Biochemist: How does a small protein grip a surface where greasy helical side chains lie beside polar, charged loops? That is the problem posed by this site on a HIRAN domain-containing protein from Microbacterium.

The target sequence is: MPIWWERVRHLLSMSALDHSALPDLRELASTRVRVKGTQYRVHDPERGLAGDRLYVLRREPGNRRDPSAIAVYAEGRSIGYVSTVRAERMAPLLDQLGGAALVNGVGADADSIRLWVDLPEEDALRGFVRSYEPV

The starting binder, a 66-residue minibinder, is: HHPGMSPEQYERWKRDMMRELESQLRILEEGLRHLEKEGSEEAKRVAKQVRKLMRKIRRLMRELQQ

In silico complex, binder last:
Amino acid sequence: MPIWWERVRHLLSMSALDHSALPDLRELASTRVRVKGTQYRVHDPERGLAGDRLYVLRREPGNRRDPSAIAVYAEGRSIGYVSTVRAERMAPLLDQLGGAALVNGVGADADSIRLWVDLPEEDALRGFVRSYEPV
Amino acid sequence: HHPGMSPEQYERWKRDMMRELESQLRILEEGLRHLEKEGSEEAKRVAKQVRKLMRKIRRLMRELQQ
Repeated sequence: MPIWWERVRHLLSMSALDHSALPDLRELASTRVRVKGTQYRVHDPERGLAGDRLYVLRREPGNRRDPSAIAVYAEGRSIGYVSTVRAERMAPLLDQLGGAALVNGVGADADSIRLWVDLPEEDALRGFVRSYEPV
Repeated sequence: HHPGMSPEQYERWKRDMMRELESQLRILEEGLRHLEKEGSEEAKRVAKQVRKLMRKIRRLMRELQQ
């Protein structure tokens, strides 16, 4: 499947135009962790963007392998997943936020396949959820 | 959208949102060019969805510019 088609399909299937309505978790205390499952994306010609990036965490409750799965999105594409252990703890909290949220990511330079995401600490995320009012 | 943002936090948030929306428009514009070359009935249906999404993104960008 061509990369341009994959990107279009992802944008059409997600709430991409409502990024401004997503809860923004980037100011919460966080731990930087690797995005899992990124290896099959290493030949993407648009990689190599270093520095802080706007990523989206999106719940995949229909994921048959892992009902707690949390996908990581950048530029309209899934770029990998939160680890299973962390996802199991975060999934109920993310669900209370509506299933998606903005997080800080760190892109790779041209020579690296590693991507990173700043995951909110559990206590900070619980506090955010308690004060969150979806409208 | 987020109560409690300082003016500096809000300006950063706004810049980041604009950058994301611009990236989405570029992706959709490239996709639209491919769909229009194909010209099939399915491509025409998808192109209509893409144009609708592009209009919504442009509206959101205008709102962010105050």

Structural biologist: The binder lays two helices across that surface. All structures and outcomes here are computed rather than measured, so real binding may differ. Each mutant is compared with the parent, the best design so far.

Biochemist: In the binder's first helix, H34 rests against target W4. What does H to K at position 34 do?

Structural biologist: Predicted affinity decreases, and the mutant has no reliable placement on the target. A flexible lysine may cover the indole less well than a flat ring does. The parent stays.

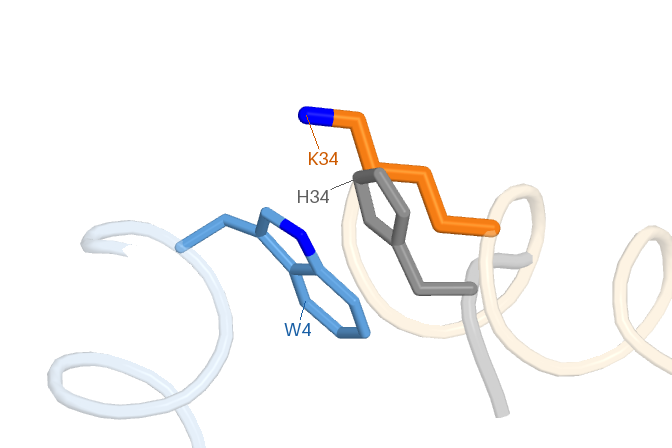
H to K at binder position 34 beside target W4, with the old side chain gray, the new one orange and target residues blue. Dashes in these pictures mark polar contacts in a single prediction; only those that persist from model to model count as bonds in the text.

Biochemist: Take L to F at position 21, H to R at 34 and L to R at 60. Neither leucine has a steady target contact.

Structural biologist: This mutant is predicted to bind better and becomes the parent. F21 lies against target S20, R60 hydrogen-bonds to that serine, and R34 keeps the contact with target W4. Binder W13 also gains target D24. Engaging two idle positions probably helps, though no change can be credited alone.

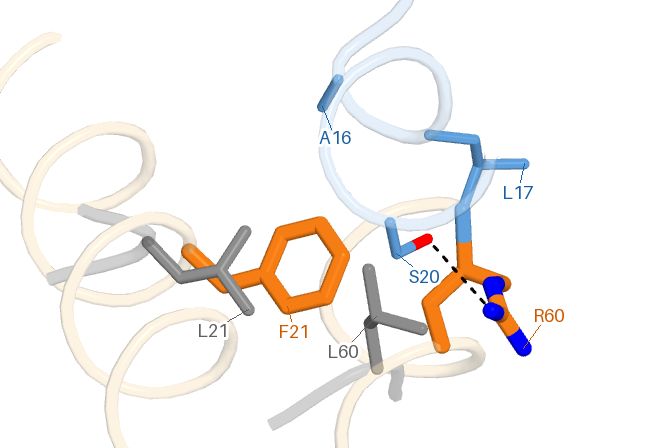
L to R at position 60 and L to F at 21, with target A16, L17 and S20.

Biochemist: What about Q to Y at position 9, F to I at 21 and V to R at 46? The old residues graze target E27, meet S20 and sit against W5, respectively.

Structural biologist: It scores far below the parent, without a dependable pose. Putting a long, charged arginine into a greasy contact is one plausible cause, as is losing the ring at binder position 21.

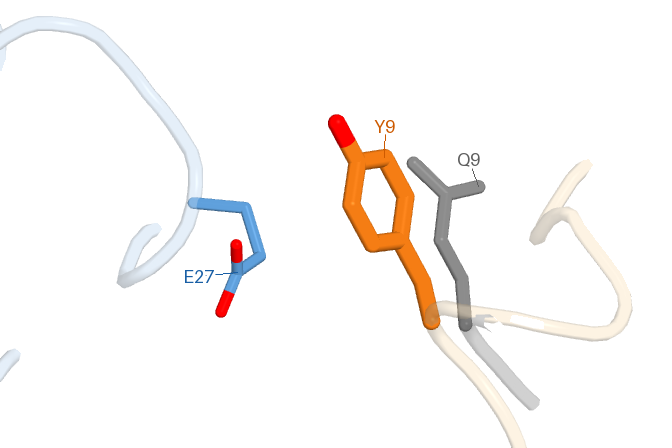
Q to Y at position 9, with target E27.

Biochemist: And H to M at position 2, W to S at 13 and V to F at 46? Binder H2 brushes target S20, W13 covers S20 and D24, and V46 meets W5.

Structural biologist: The modelled interaction gets much weaker, and the pose is uncertain. Serine cannot cover what tryptophan does, and phenylalanine may be too large for the valine's place.

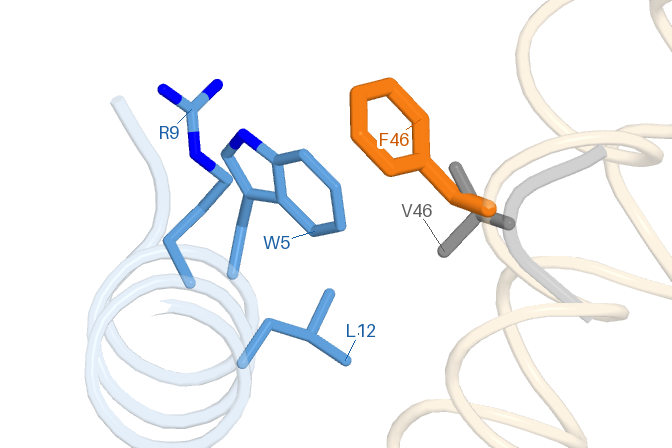
V to F at position 46, with target W5, R9 and L12.

Biochemist: Suppose the only change is W to F at position 13, over target S20 and D24.

Structural biologist: Predicted affinity decreases sharply, with no trustworthy arrangement of the pair. In this parent, the smaller ring apparently cannot stand in for the indole.

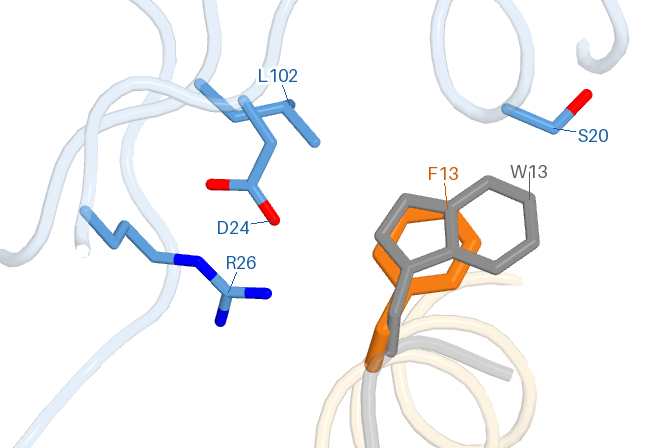
W to F at position 13, with target S20, D24, R26 and L102.

Biochemist: Binder Q24 leans on target L11. How does Q to E at position 24 fare?

Structural biologist: It ranks lower. E24 keeps target L11, adds S15 and A16, and hydrogen-bonds to the A16 backbone, while binder K56 and I57 reach target L17. But binder W13 loses target D24, M17 loses L102, and R60 loses its bond to S20. The new contacts may not repay those losses or the cost of placing a charge beside leucine.

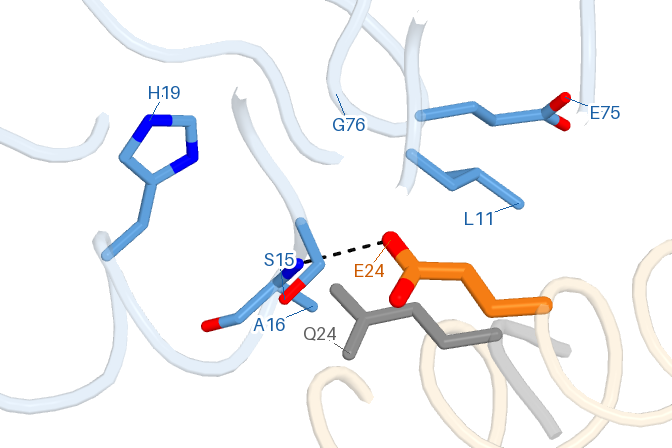
Q to E at position 24, with target L11, S15, A16, H19, E75 and G76.

Biochemist: Binder E63, in the second helix, has no consistent partner. What about E to R at position 63?

Structural biologist: Predicted affinity increases, and this becomes the parent. R63 has no consistent partner either, but binder R60 trades target S20 for hydrogen bonds to the backbone of S15 and L17, and binder L53 gains target S15. The benefit looks indirect, perhaps because positive charge suits a loop carrying target D18.

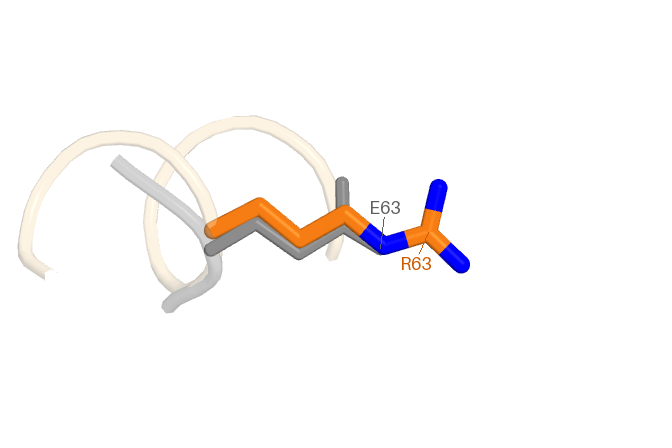
E to R at position 63, with no target residue close enough to be drawn.

Biochemist: Consider W to F at position 13, E to L at 20 and Q to H at 24. Binder W13 covers target S20 and D24. E20 and Q24 both hydrogen-bond to target H19, with E20 also against L54 and Q24 against L11.

Structural biologist: The modelled interaction gets stronger, so all three are carried forward. F13 keeps target S20 and D24 and adds L102, L20 sits against target H19 and L54, and H24 against target L11 and H19. Binder M5 also reaches target D24, though binder R12 comes near the like charge of target R26. Close packing around target H19 seems to serve better than hydrogen bonding. Since F13 alone scores far below its parent, its value evidently depends on the surrounding residues.

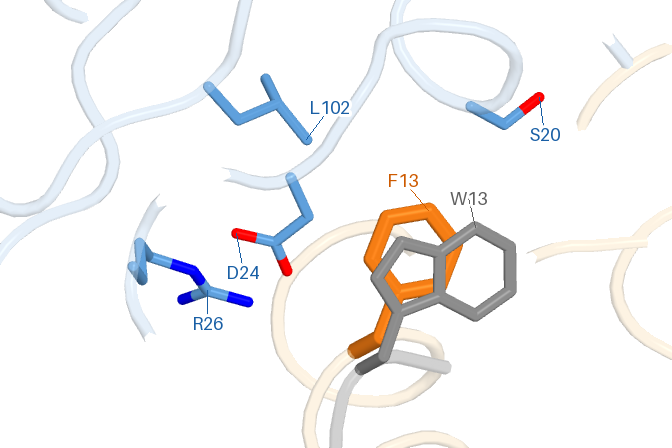
W to F at position 13, with target S20, D24, R26 and L102.

Biochemist: How about L to Y at position 35, L to M at 53 and R to D at 63? Binder L35 touches target W4 and W5, L53 touches L11, L12 and S15, and R63 now forms a salt bridge with D18.

Structural biologist: The mutant is predicted to bind far worse and finds no convincing pose. Aspartate would repel target D18, and replacing the leucines may spoil their hydrophobic fit.

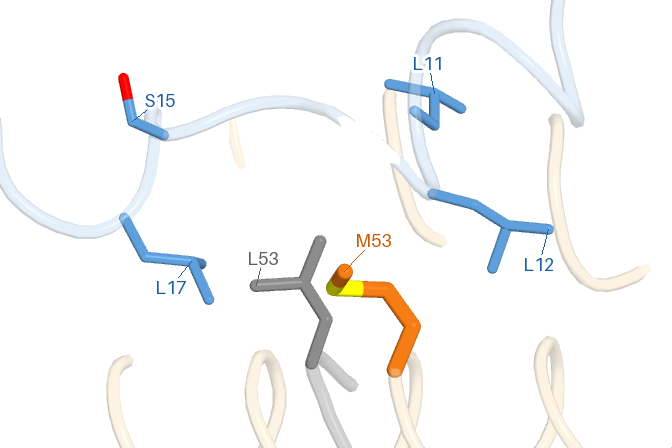
L to M at position 53, with target L11, L12, S15 and L17.

Biochemist: Take F to Y at position 13, F to W at 21 and R to K at 34. Binder F13 meets target S20, D24 and L102, F21 meets H19 and S20, and R34 meets W4.

Structural biologist: It ranks much lower. Y13 hydrogen-bonds to the backbone of target L22 but leaves S20, W21 only skims S20, and K34 stays on W4. Binder M17 and L20 both lose target H19, and M17 loses S20 too. The bulkier rings may pry this region apart.

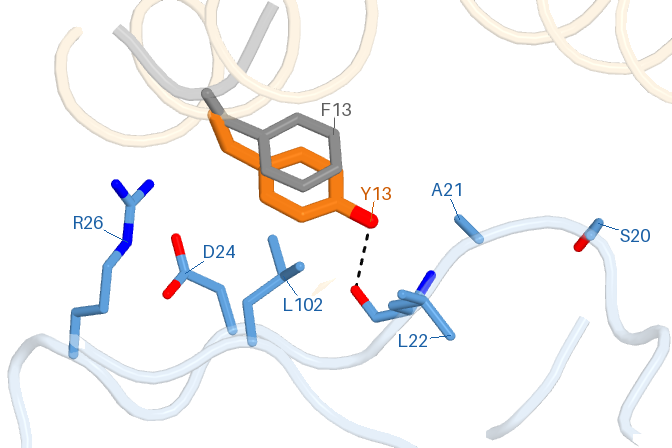
F to Y at position 13, with target S20, A21, L22, D24, R26 and L102.

Biochemist: Binder E22 makes no regular contact with the target. What does E to R at position 22 do?

Structural biologist: Predicted affinity is about the same, and the parent stays. The arginine finds no partner either, so charge here seems to matter little.

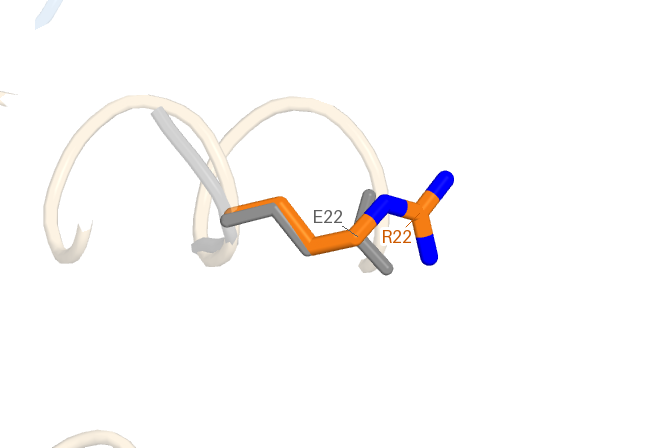
E to R at position 22, with no target residue close enough to be drawn.

Biochemist: And S to L at position 23, where the serine only grazes target E75?

Structural biologist: That scores far below the parent. Leucine makes fuller contact with target E75, but binder M17 loses target L102, H24 loses H19, and Q49 loses L12. A bulky, greasy group against a carboxylate probably shifts the binder off better contacts.

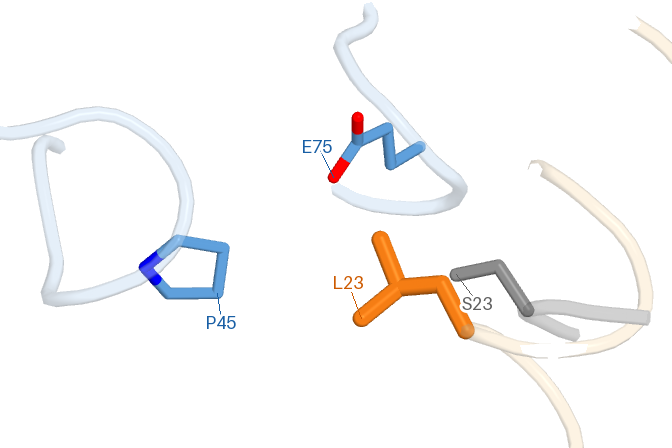
S to L at position 23, with target P45 and E75.

Biochemist: What of H to P at position 1, F to H at 13 and R to H at 34? Binder H1 touches target V135, F13 spans S20, D24 and L102, and R34 lies on W4.

Structural biologist: Predicted affinity decreases greatly. P1 lets go of target V135, while H34 keeps W4. H13 hydrogen-bonds to target D24 but gives up S20 and L102. Binder R60 gains target S20, yet M17 and F21 lose it, and L20 loses target H19. A polar ring at 13 may loosen this hydrophobic cluster, though the change is not isolated.

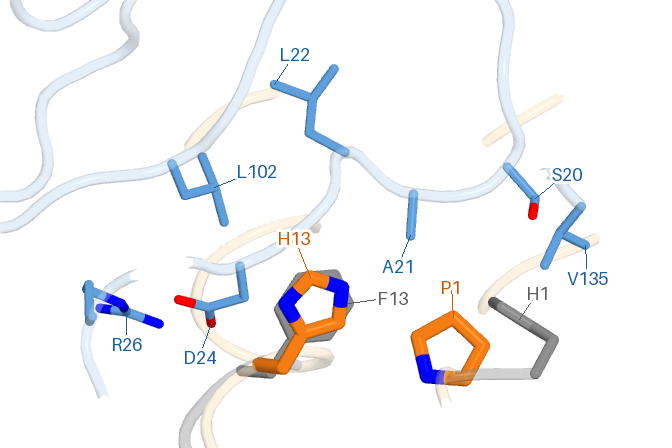
F to H at position 13 and H to P at 1, with target S20, A21, L22, D24, R26, L102 and V135.

Biochemist: Binder G31 lightly touches target W4 and V8. What happens with G to L at position 31?

Structural biologist: The modelled interaction gets far weaker, and no reliable pose emerges. Glycine probably lets the helix approach closely, leaving no room for leucine.

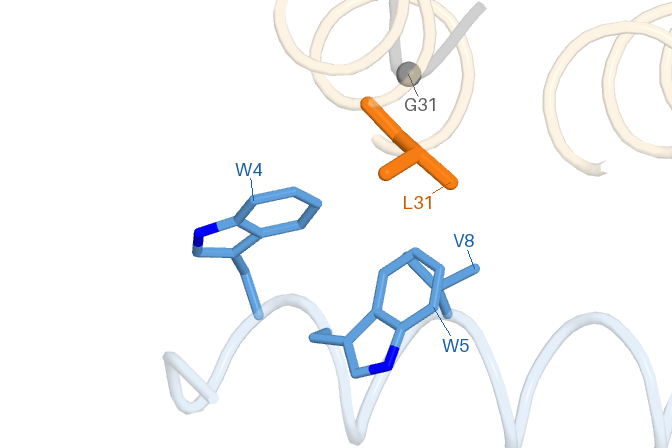
G to L at position 31, with target W4, W5 and V8.

Biochemist: Binder E30 has no steady partner on the target. How does E to N at position 30 fare?

Structural biologist: It is predicted to bind much worse, and its placement is uncertain. The contacts don't explain this, although asparagine is generally a poorer helix former than glutamate.

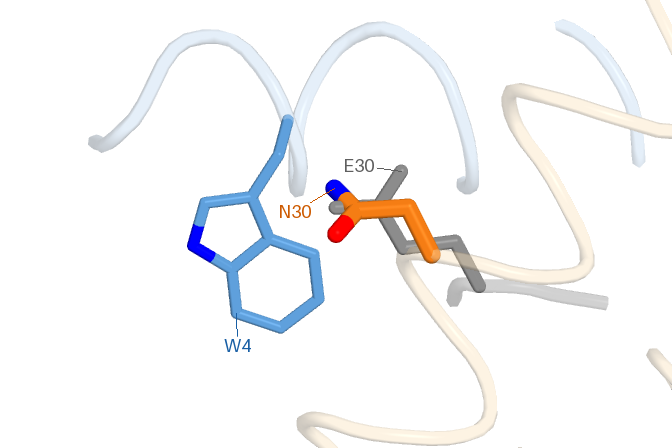
E to N at position 30, with target W4.

Biochemist: Consider F to V at position 13, D to E at 16 and F to Q at 21. Binder F13 covers target S20, D24 and L102, D16 forms a salt bridge with R26, and F21 covers H19 and S20.

Structural biologist: This ranks far lower and lacks a credible pose. Glutamate preserves the charge, so losing both rings is the likelier cause, though its extra length could also matter.

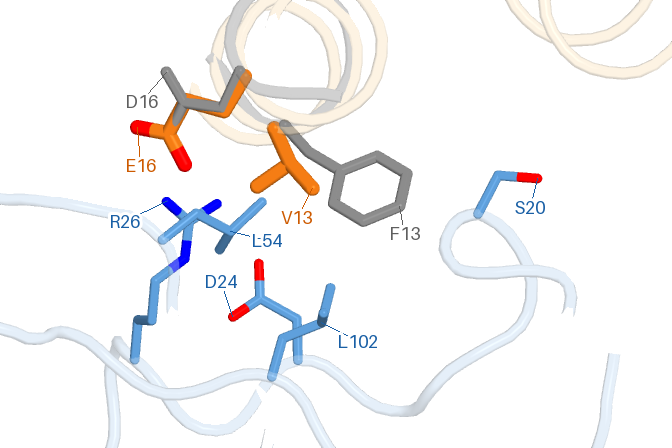
F to V at position 13 and D to E at 16, laid onto the parent's pose, with target S20, D24, R26, L54 and L102.

Biochemist: Binder H24 sits against target L11 and H19. What about H to D at position 24?

Structural biologist: Predicted affinity decreases steeply. The aspartate keeps target L11 but loses H19, while binder M17 gains target L54. Together with the glutamate mutant, this suggests that negative charge is unwelcome beside target L11 and near E75.

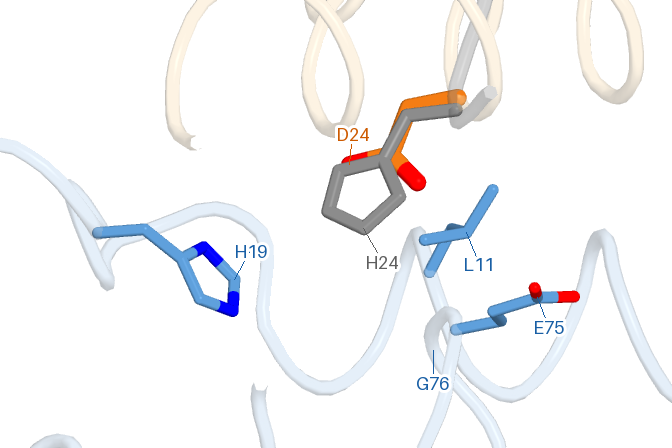
H to D at position 24, with target L11, H19, E75 and G76.

Biochemist: And H to M at position 1, R to M at 34 and Q to F at 49? The old residues touch target V135, W4 and L12, respectively.

Structural biologist: The mutant scores well below the parent. M34 holds on to target W4, but M1 only brushes V135 and F49 only brushes L12. Greasier side chains apparently do not guarantee a closer fit, though the blame cannot be divided.

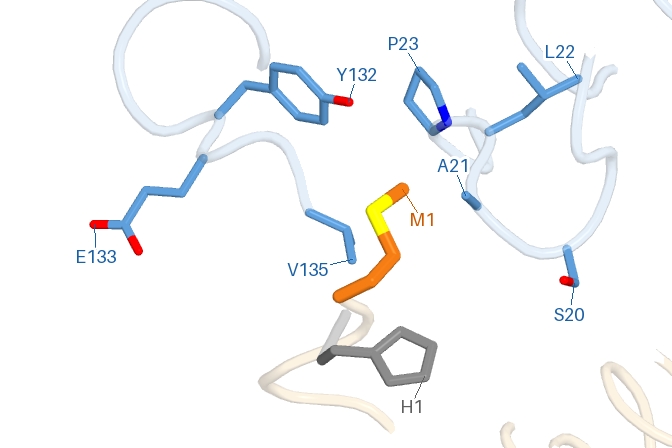
H to M at position 1, with target S20, A21, L22, P23, Y132, E133 and V135.

Biochemist: Which design comes out on top, and what does this target want?

Structural biologist: The best is the current parent, which carries F13, L20, F21, H24, R34, R60 and R63. It is predicted to bind far better than the start, with a confidently modelled interface.

Its sequence is: HHPGMSPEQYERFKRDMMRLFESHLRILEEGLRRLEKEGSEEAKRVAKQVRKLMRKIRRRMRRLQQ

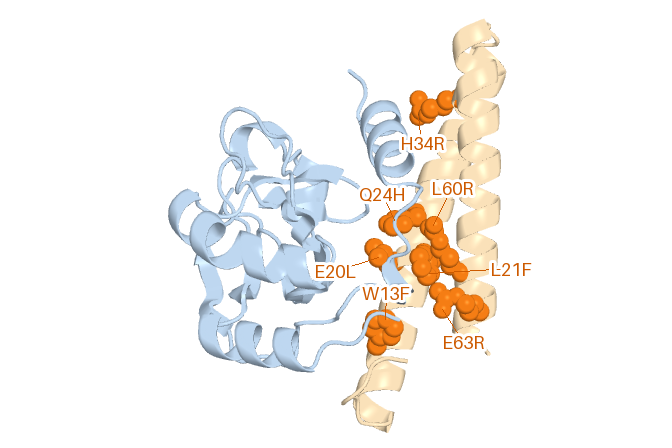
The whole final complex, with the target pale blue, the binder pale orange and side chains that differ from the start as orange spheres.

Structural biologist: The predictions favor a snug, largely hydrophobic cluster of binder F13, M17, L20 and F21 over target H19, S20, L54 and L102, with H24 bridging target H19 and L11. Phenylalanine at 13 is favored only in company with L20 and H24.

Along the target's helix, they favor aliphatic binder residues at 27, 28, 35, 46, 50 and 53 against target W4, W5, L11 and L12, with R34 on W4 and glycine at 31. At the polar edge, binder D16 pairs with target R26, R12 with E27 and R63 with D18, while R60 hydrogen-bonds to the target's loop backbone.

They disfavor acids at binder position 24, bulk at 23 or 31 and asparagine at 30. Less certainly, because other changes accompany them, they disfavor small or polar residues at 13, replacements for F21 and large residues at 46. A new hydrogen bond is not expected to pay if it costs the surrounding packing.